# Shaping an antibody against an ACT domain-containing protein

A tyrosine ends the chain of this target, an ACT domain-containing protein from Planctomycetota. It sits on a loop that, with several neighbouring strands, forms the site facing an antibody Fv. All structures and binding effects here are predicted by computation, and none is measured in a laboratory.

Target sequence: MDKVGVSFRSTLSAEEVRTQFINPLRAILRTTKAGIYSNHLRQVDPHAEATEHLLVFEVRDFKEGLRLLRTELEKVGLPEGLALHNLNPSQPGY

Starting Fv: VH: EVKLVESGGGLVKPGGSLKLSCAASGFSLSEFMMSWVRQTADKRLEWVASINYEGSIHYSGSVKGRFTISRDIARNILYLQMSSLRSEDTAMYYCARNRRPRAAFAYWGQGTLVTVSA VL: DVVVTQTPLSLPVSLGDQASISCRSSQSLLSSDGNTYLEWYLQKPGQSPKLLIYKVSNRASGVPDRFSGSGSGTDFTLKISRVEAEDLGVYYCFQNSQWPLTFGGGTKLEIK

Predicted structure:
Amino acid sequence: MDKVGVSFRSTLSAEEVRTQFINPLRAILRTTKAGIYSNHLRQVDPHAEATEHLLVFEVRDFKEGLRLLRTELEKVGLPEGLALHNLNPSQPGY
Amino acid sequence: EVKLVESGGGLVKPGGSLKLSCAASGFSLSEFMMSWVRQTADKRLEWVASINYEGSIHYSGSVKGRFTISRDIARNILYLQMSSLRSEDTAMYYCARNRRPRAAFAYWGQGTLVTVSA
Amino acid sequence: DVVVTQTPLSLPVSLGDQASISCRSSQSLLSSDGNTYLEWYLQKPGQSPKLLIYKVSNRASGVPDRFSGSGSGTDFTLKISRVEAEDLGVYYCFQNSQWPLTFGGGTKLEIK
């Protein structure tokens, strides 16, 4: 399984991040049998008002996993600073 | 507050060994990629080694086989065991933490000096 | 290994001038995820390096907006719109797209 990261900045509460982003993204991967949601990492920067979020997914196919996640994010709304990342150990990590 | 404090530098002869420590506070080493970066007297920077939050390790070609990066999660200390030291290993050694998701060196310690001289 | 080359090696300026530093990589820094992992660091005299810019153009926390990064592929630029005394030091570009991680040779920004 390949690891994919979805990162963004938000002032949303933990519950709002779960319902607005984690749940829909987890659901599309489960429905298509393309992967699973595996982790939520957070970084609070005292110089910034927004929390940095990283959602970690494990997908069967890297290219298709990225496509599915991007497509779903376009439906639910693109958060500020959105980026998708290759998190496989062979790449410089996080 | 994130803080990184290196220690263990000193003067050693070629072929010798030295173990560097980096005490981390304000975060857990289990959550971030940690790295060693060195700076030679000519001010050039060289990445040395990294260990990510899952324990995956990478070394620069110049130190592979001679240096070992490790961590003690319970004490929140990052290590660099250096062996078979050479004069070209003389440098200020910095410990650094990433910015998630992928900026390599968002936080740096003050450095610890290693001098390898006959 | 990806070689990263900076120009100029030394950049004398007057306070209030615009400064521009070039960084070129021997290979594309575009990653398989569509991101380009090119970073800029500043080391002020007597201090540790500090992250200024990540992913080509994103300012790190606390970095003034007079700093901007641009570029793509192999060719990148850091600009300082109005140089202040606190901006003096050595600037490094850095690629974080593939192992081993590599720095440029540095550009010393100094007052005329």

H: and L: mark the antibody's heavy and light chains, each numbered sequentially; target residues have no prefix. Each step modifies the baseline, the best design so far, and is compared with it.

## Step 1: H:F32G

H:F32G ranks far lower. The CDR-H1 phenylalanine only grazes Q43 and Y94, yet with glycine the complex cannot be modelled reliably. The ring may support the loop's shape, which flexible glycine would struggle to hold.

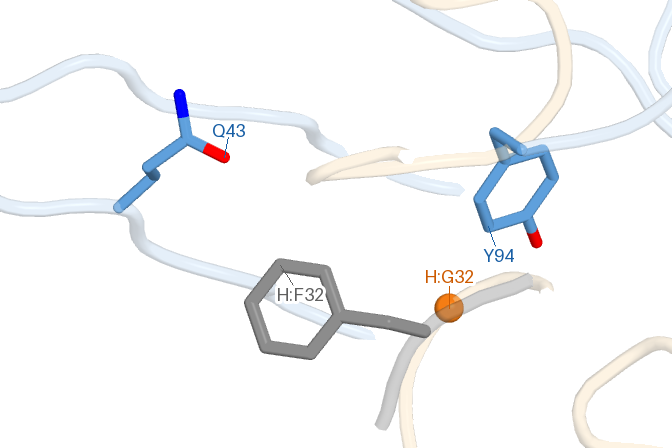
H:F32G overlaid on the earlier pose near Q43 and Y94, with the old side chain gray, the new residue orange and target residues blue. Dashes in these pictures mark polar contacts in a single prediction; the text follows the consensus of the predictions, so the two can differ.

## Step 2: L:D33E + L:Q98K

L:D33E + L:Q98K ranks higher and becomes the baseline. In CDR-L1, aspartate packs against H85 and N86 and hydrogen-bonds to the N86 backbone; the longer glutamate only brushes L84 and N86 in this model. CDR-L3's L:98 skims P92 as either residue. Elsewhere, H:R100 gains packing on L54 and H:R102 on Y94, while the H:R99 salt bridge to E52 disappears. The local contacts do not explain the gain, and neither substitution can be credited alone.

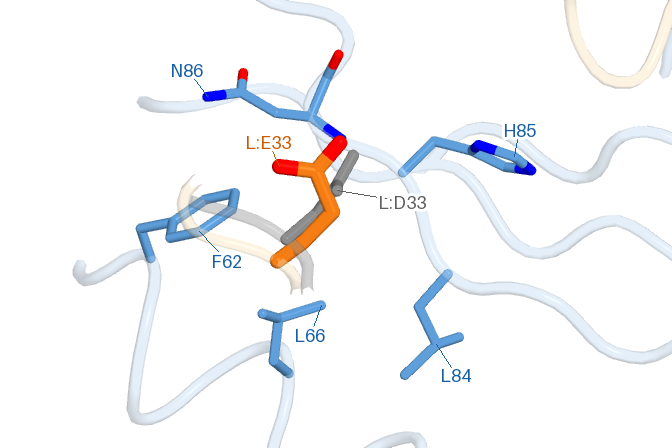
L:D33E with F62, L66, L84, H85 and N86.

## Step 3: H:P101T

With H:P101T, the design ranks far lower. The CDR-H3 proline rests against E52, whereas the threonine variant has no trustworthy pose. Proline restricts backbone rotation, so it may hold this loop in a useful shape.

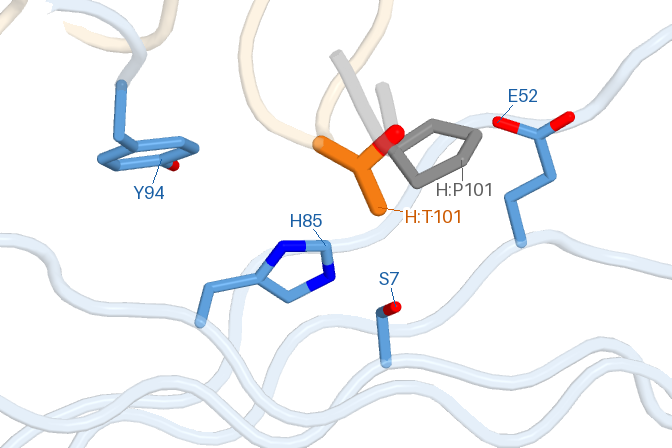
H:P101T with S7, E52, H85 and Y94.

## Step 4: H:R100I

H:R100I ranks higher and is carried forward. The CDR-H3 arginine packs against L41, L54 and Y94 and makes a backbone hydrogen bond to Q43. Isoleucine keeps all of these and adds packing on Q43 and E52, while H:R97 gains a hydrogen bond to Q43. A branched hydrocarbon plausibly suits this leucine and tyrosine patch better than a long, charged side chain.

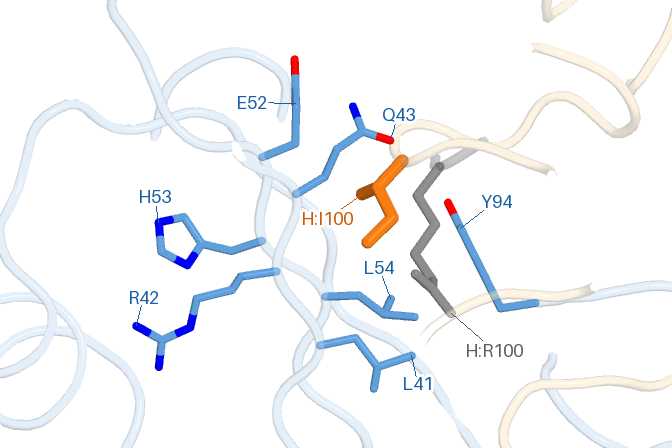
H:R100I with L41, R42, Q43, E52, H53, L54 and Y94.

## Step 5: H:Y53F

H:Y53F ranks about level, so tyrosine stays. Both rings pack on L41 and Y94 from CDR-H2, and phenylalanine also reaches V56. The hydroxyl appears dispensable.

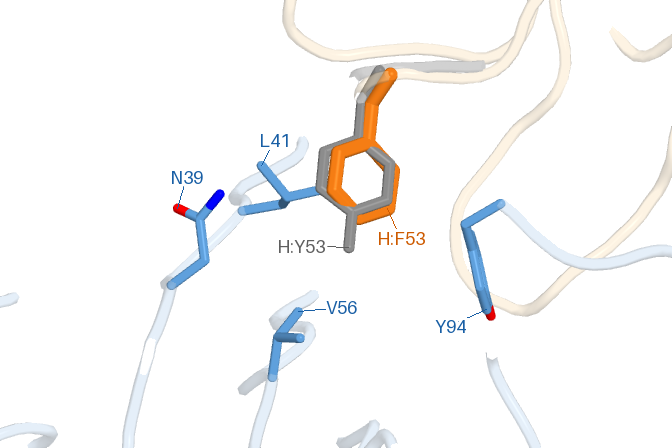
H:Y53F with N39, L41, V56 and Y94.

## Step 6: H:R99Q

The H:R99Q design ranks higher and takes over as the baseline. By now this CDR-H3 arginine only skims Q43, E52 and Y94; glutamine lightly touches Q43 and Y94. Elsewhere, L:Y37 gains packing on H85 and L:S32 loses a hydrogen bond to N86. Removing a charge with no steady partner may help, though the contacts offer little explanation.

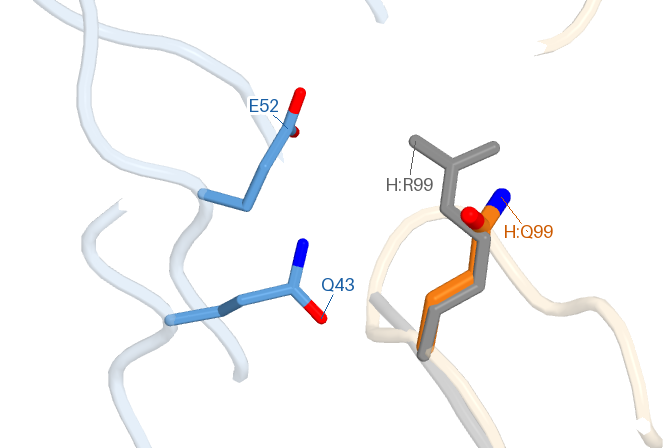
H:R99Q with Q43 and E52.

## Step 7: H:P101T

On the updated baseline, H:P101T again ranks far lower. Threonine packs on E52 as proline does, but H:Y53 loses its packing on L41 and H:I100 its packing on Y94. These losses suggest that proline helps position the surrounding interface.

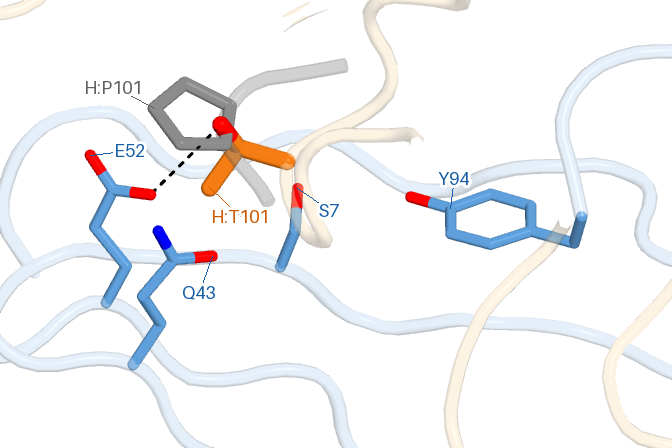
H:P101T with S7, Q43, E52 and Y94.

## Step 8: L:N96R

L:N96R ranks far lower. The CDR-L3 asparagine just brushes P92, while arginine hydrogen-bonds to its backbone and packs on G93. However, H:R102 loses its own bond to that backbone, and H:M33 loses its packing on Y94. The bulky newcomer may compete with the heavy chain for the terminal loop.

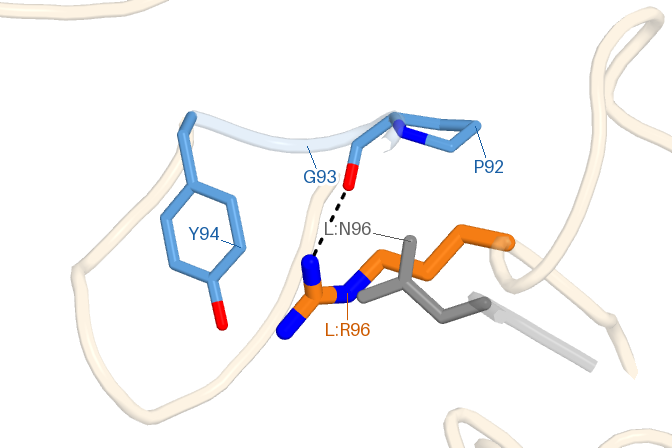
L:N96R with P92, G93 and Y94.

## Step 9: H:P101T + H:R102P

Together, H:P101T + H:R102P rank far lower. Threonine packs on S7 and hydrogen-bonds to E52. Next door, arginine's packing on G93 and Y94 and its hydrogen bonds to P92 and Y94 give way to proline's faint touch on Y94. Proline lacks a backbone NH to donate, but its share of the drop is unclear, since H:P101T alone is already costly.

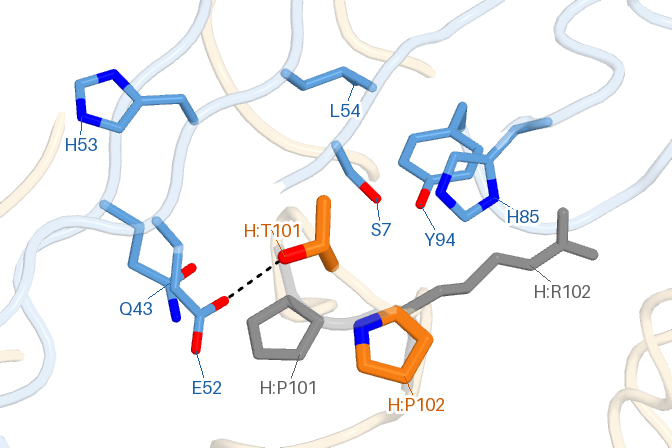
H:P101T + H:R102P with S7, Q43, E52, H53, L54, H85 and Y94.

## Step 10: H:S30N

H:S30N leaves the ranking essentially unchanged and is not kept. Neither small polar residue makes lasting contact with the target from this CDR-H1 position.

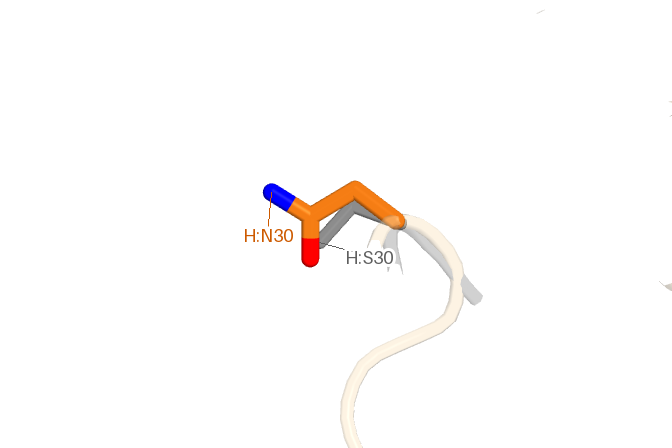
H:S30N, with no target residue close enough to draw.

## Step 11: H:Q99R + L:N96R

The pair H:Q99R + L:N96R ranks far lower. Replacing the loosely engaged glutamine, H:R99 packs on Q43 and D45 and forms a salt bridge with E52. L:R96 bonds to Q91 and P92 and packs on G93, but H:I100 loses L41 and H:M33 loses Y94. The salt bridge does not rescue a design carrying L:N96R.

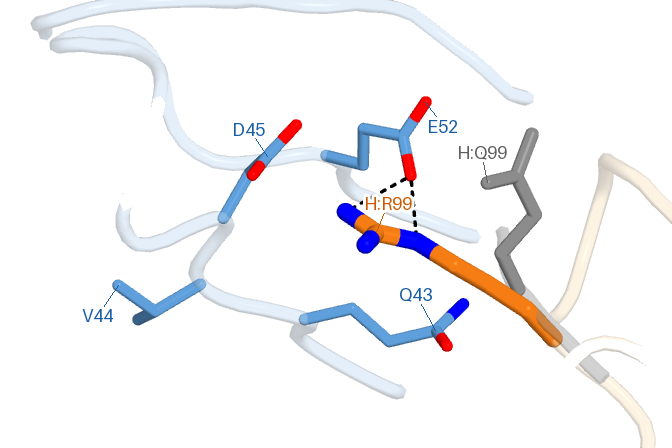
H:Q99R with Q43, V44, D45 and E52.

## Step 12: L:S32V + L:N96R

Combining L:S32V + L:N96R also ranks far lower. In CDR-L1, serine grazes F62, N86 and Q91, whereas valine packs on F62 and K63. L:R96 again bonds to the P92 backbone, now packing on Y94, and H:I100 loses its packing on L41 and Q43. Given step 8, the arginine is the likelier cause.

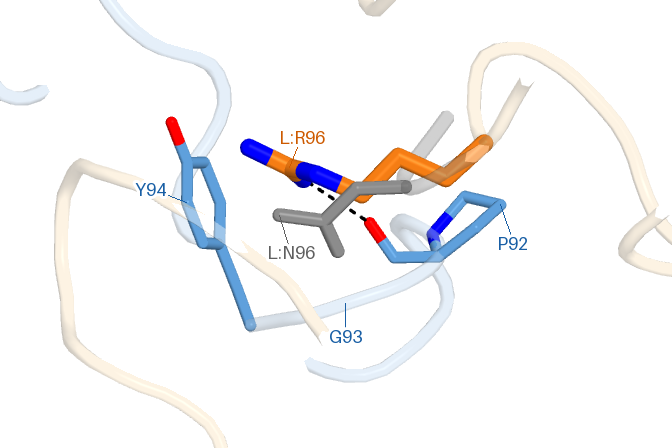
L:N96R with P92, G93 and Y94.

## Step 13: L:S32L

L:S32L ranks about the same, and serine remains. Leucine turns serine's glancing contacts into packing on F62 and K63, but this hydrophobic contact brings no clear predicted benefit.

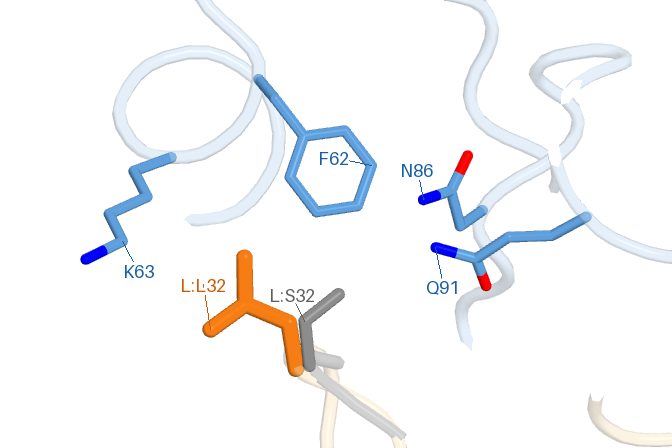
L:S32L with F62, K63, N86 and Q91.

## Step 14: L:L101N

The ranking holds roughly steady with L:L101N, which is not adopted. The CDR-L3 leucine packs on P92, while polar asparagine merely brushes it. L:S32 regains its bond to N86, which may offset a modest loss.

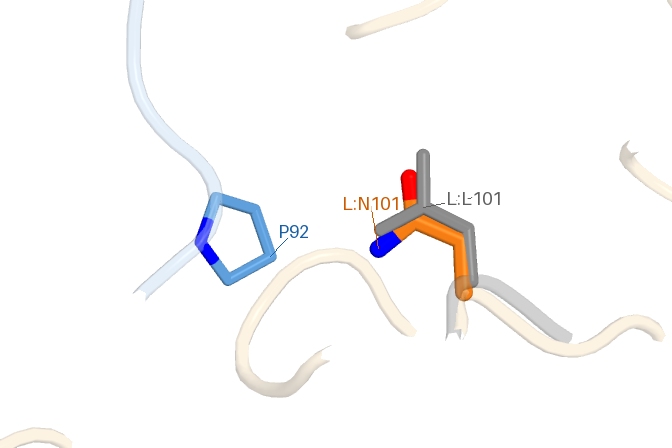
L:L101N with P92.

## Step 15: H:S30N + L:S97T

H:S30N + L:S97T ranks on a par with the baseline, which stands. H:30 still has no steady contact, and CDR-L3's L:97 skims Q91 and P92 with or without threonine's extra methyl group.

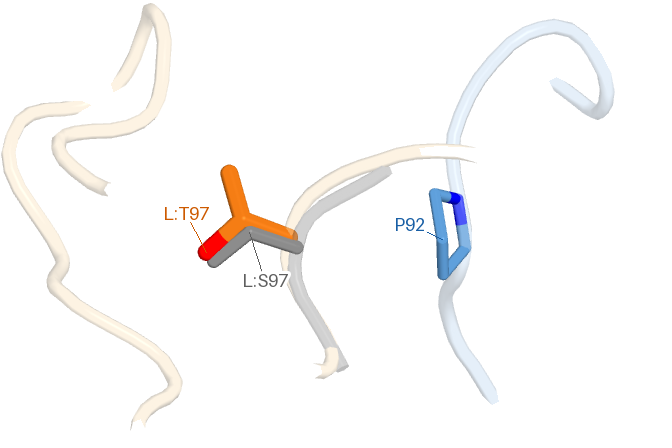
L:S97T with P92.

## The final design

The best design carries L:D33E + L:Q98K + H:R100I + H:R99Q. It ranks far higher than the start, with a confidently predicted interface.

Final Fv: VH: EVKLVESGGGLVKPGGSLKLSCAASGFSLSEFMMSWVRQTADKRLEWVASINYEGSIHYSGSVKGRFTISRDIARNILYLQMSSLRSEDTAMYYCARNQIPRAAFAYWGQGTLVTVSA VL: DVVVTQTPLSLPVSLGDQASISCRSSQSLLSSEGNTYLEWYLQKPGQSPKLLIYKVSNRASGVPDRFSGSGSGTDFTLKISRVEAEDLGVYYCFQNSKWPLTFGGGTKLEIK

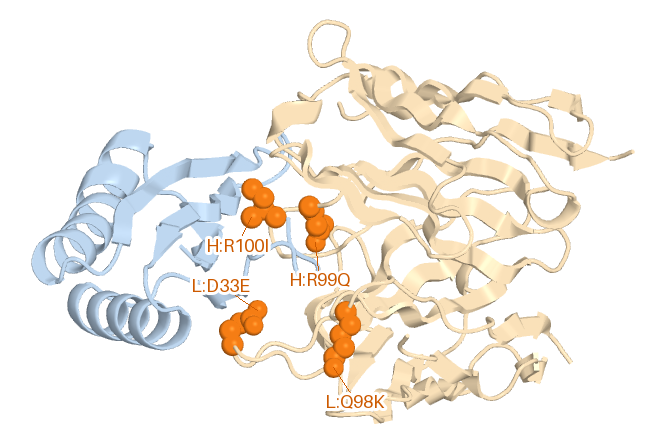
The final complex, with the target pale blue, the binder pale orange and the changed side chains as orange spheres.

## What this target wants

The predictions favor hydrophobic cover over L41 and Y94, supplied by isoleucine at H:100 and either aromatic ring tested at H:53. They also favor phenylalanine at H:32, proline at H:101 and neutral glutamine at H:99.

In the final model, H:R102 and L:W99 hold the terminal loop through packing and hydrogen bonds to its backbone. H:R97 bonds to Q43, H:E54 pairs with K3, and L:E33, L:N35 and L:Y37 offer polar groups to L84 through N86. These roles are modelled but not isolated by single substitutions. H:30, L:32, L:97 and L:101 accept some variation without clear gain.

The predictions argue against glycine at H:32, threonine at H:101 and arginine at L:96. New contacts appear to be a poor trade when they disturb the heavy chain's hold on L41 and the terminal loop.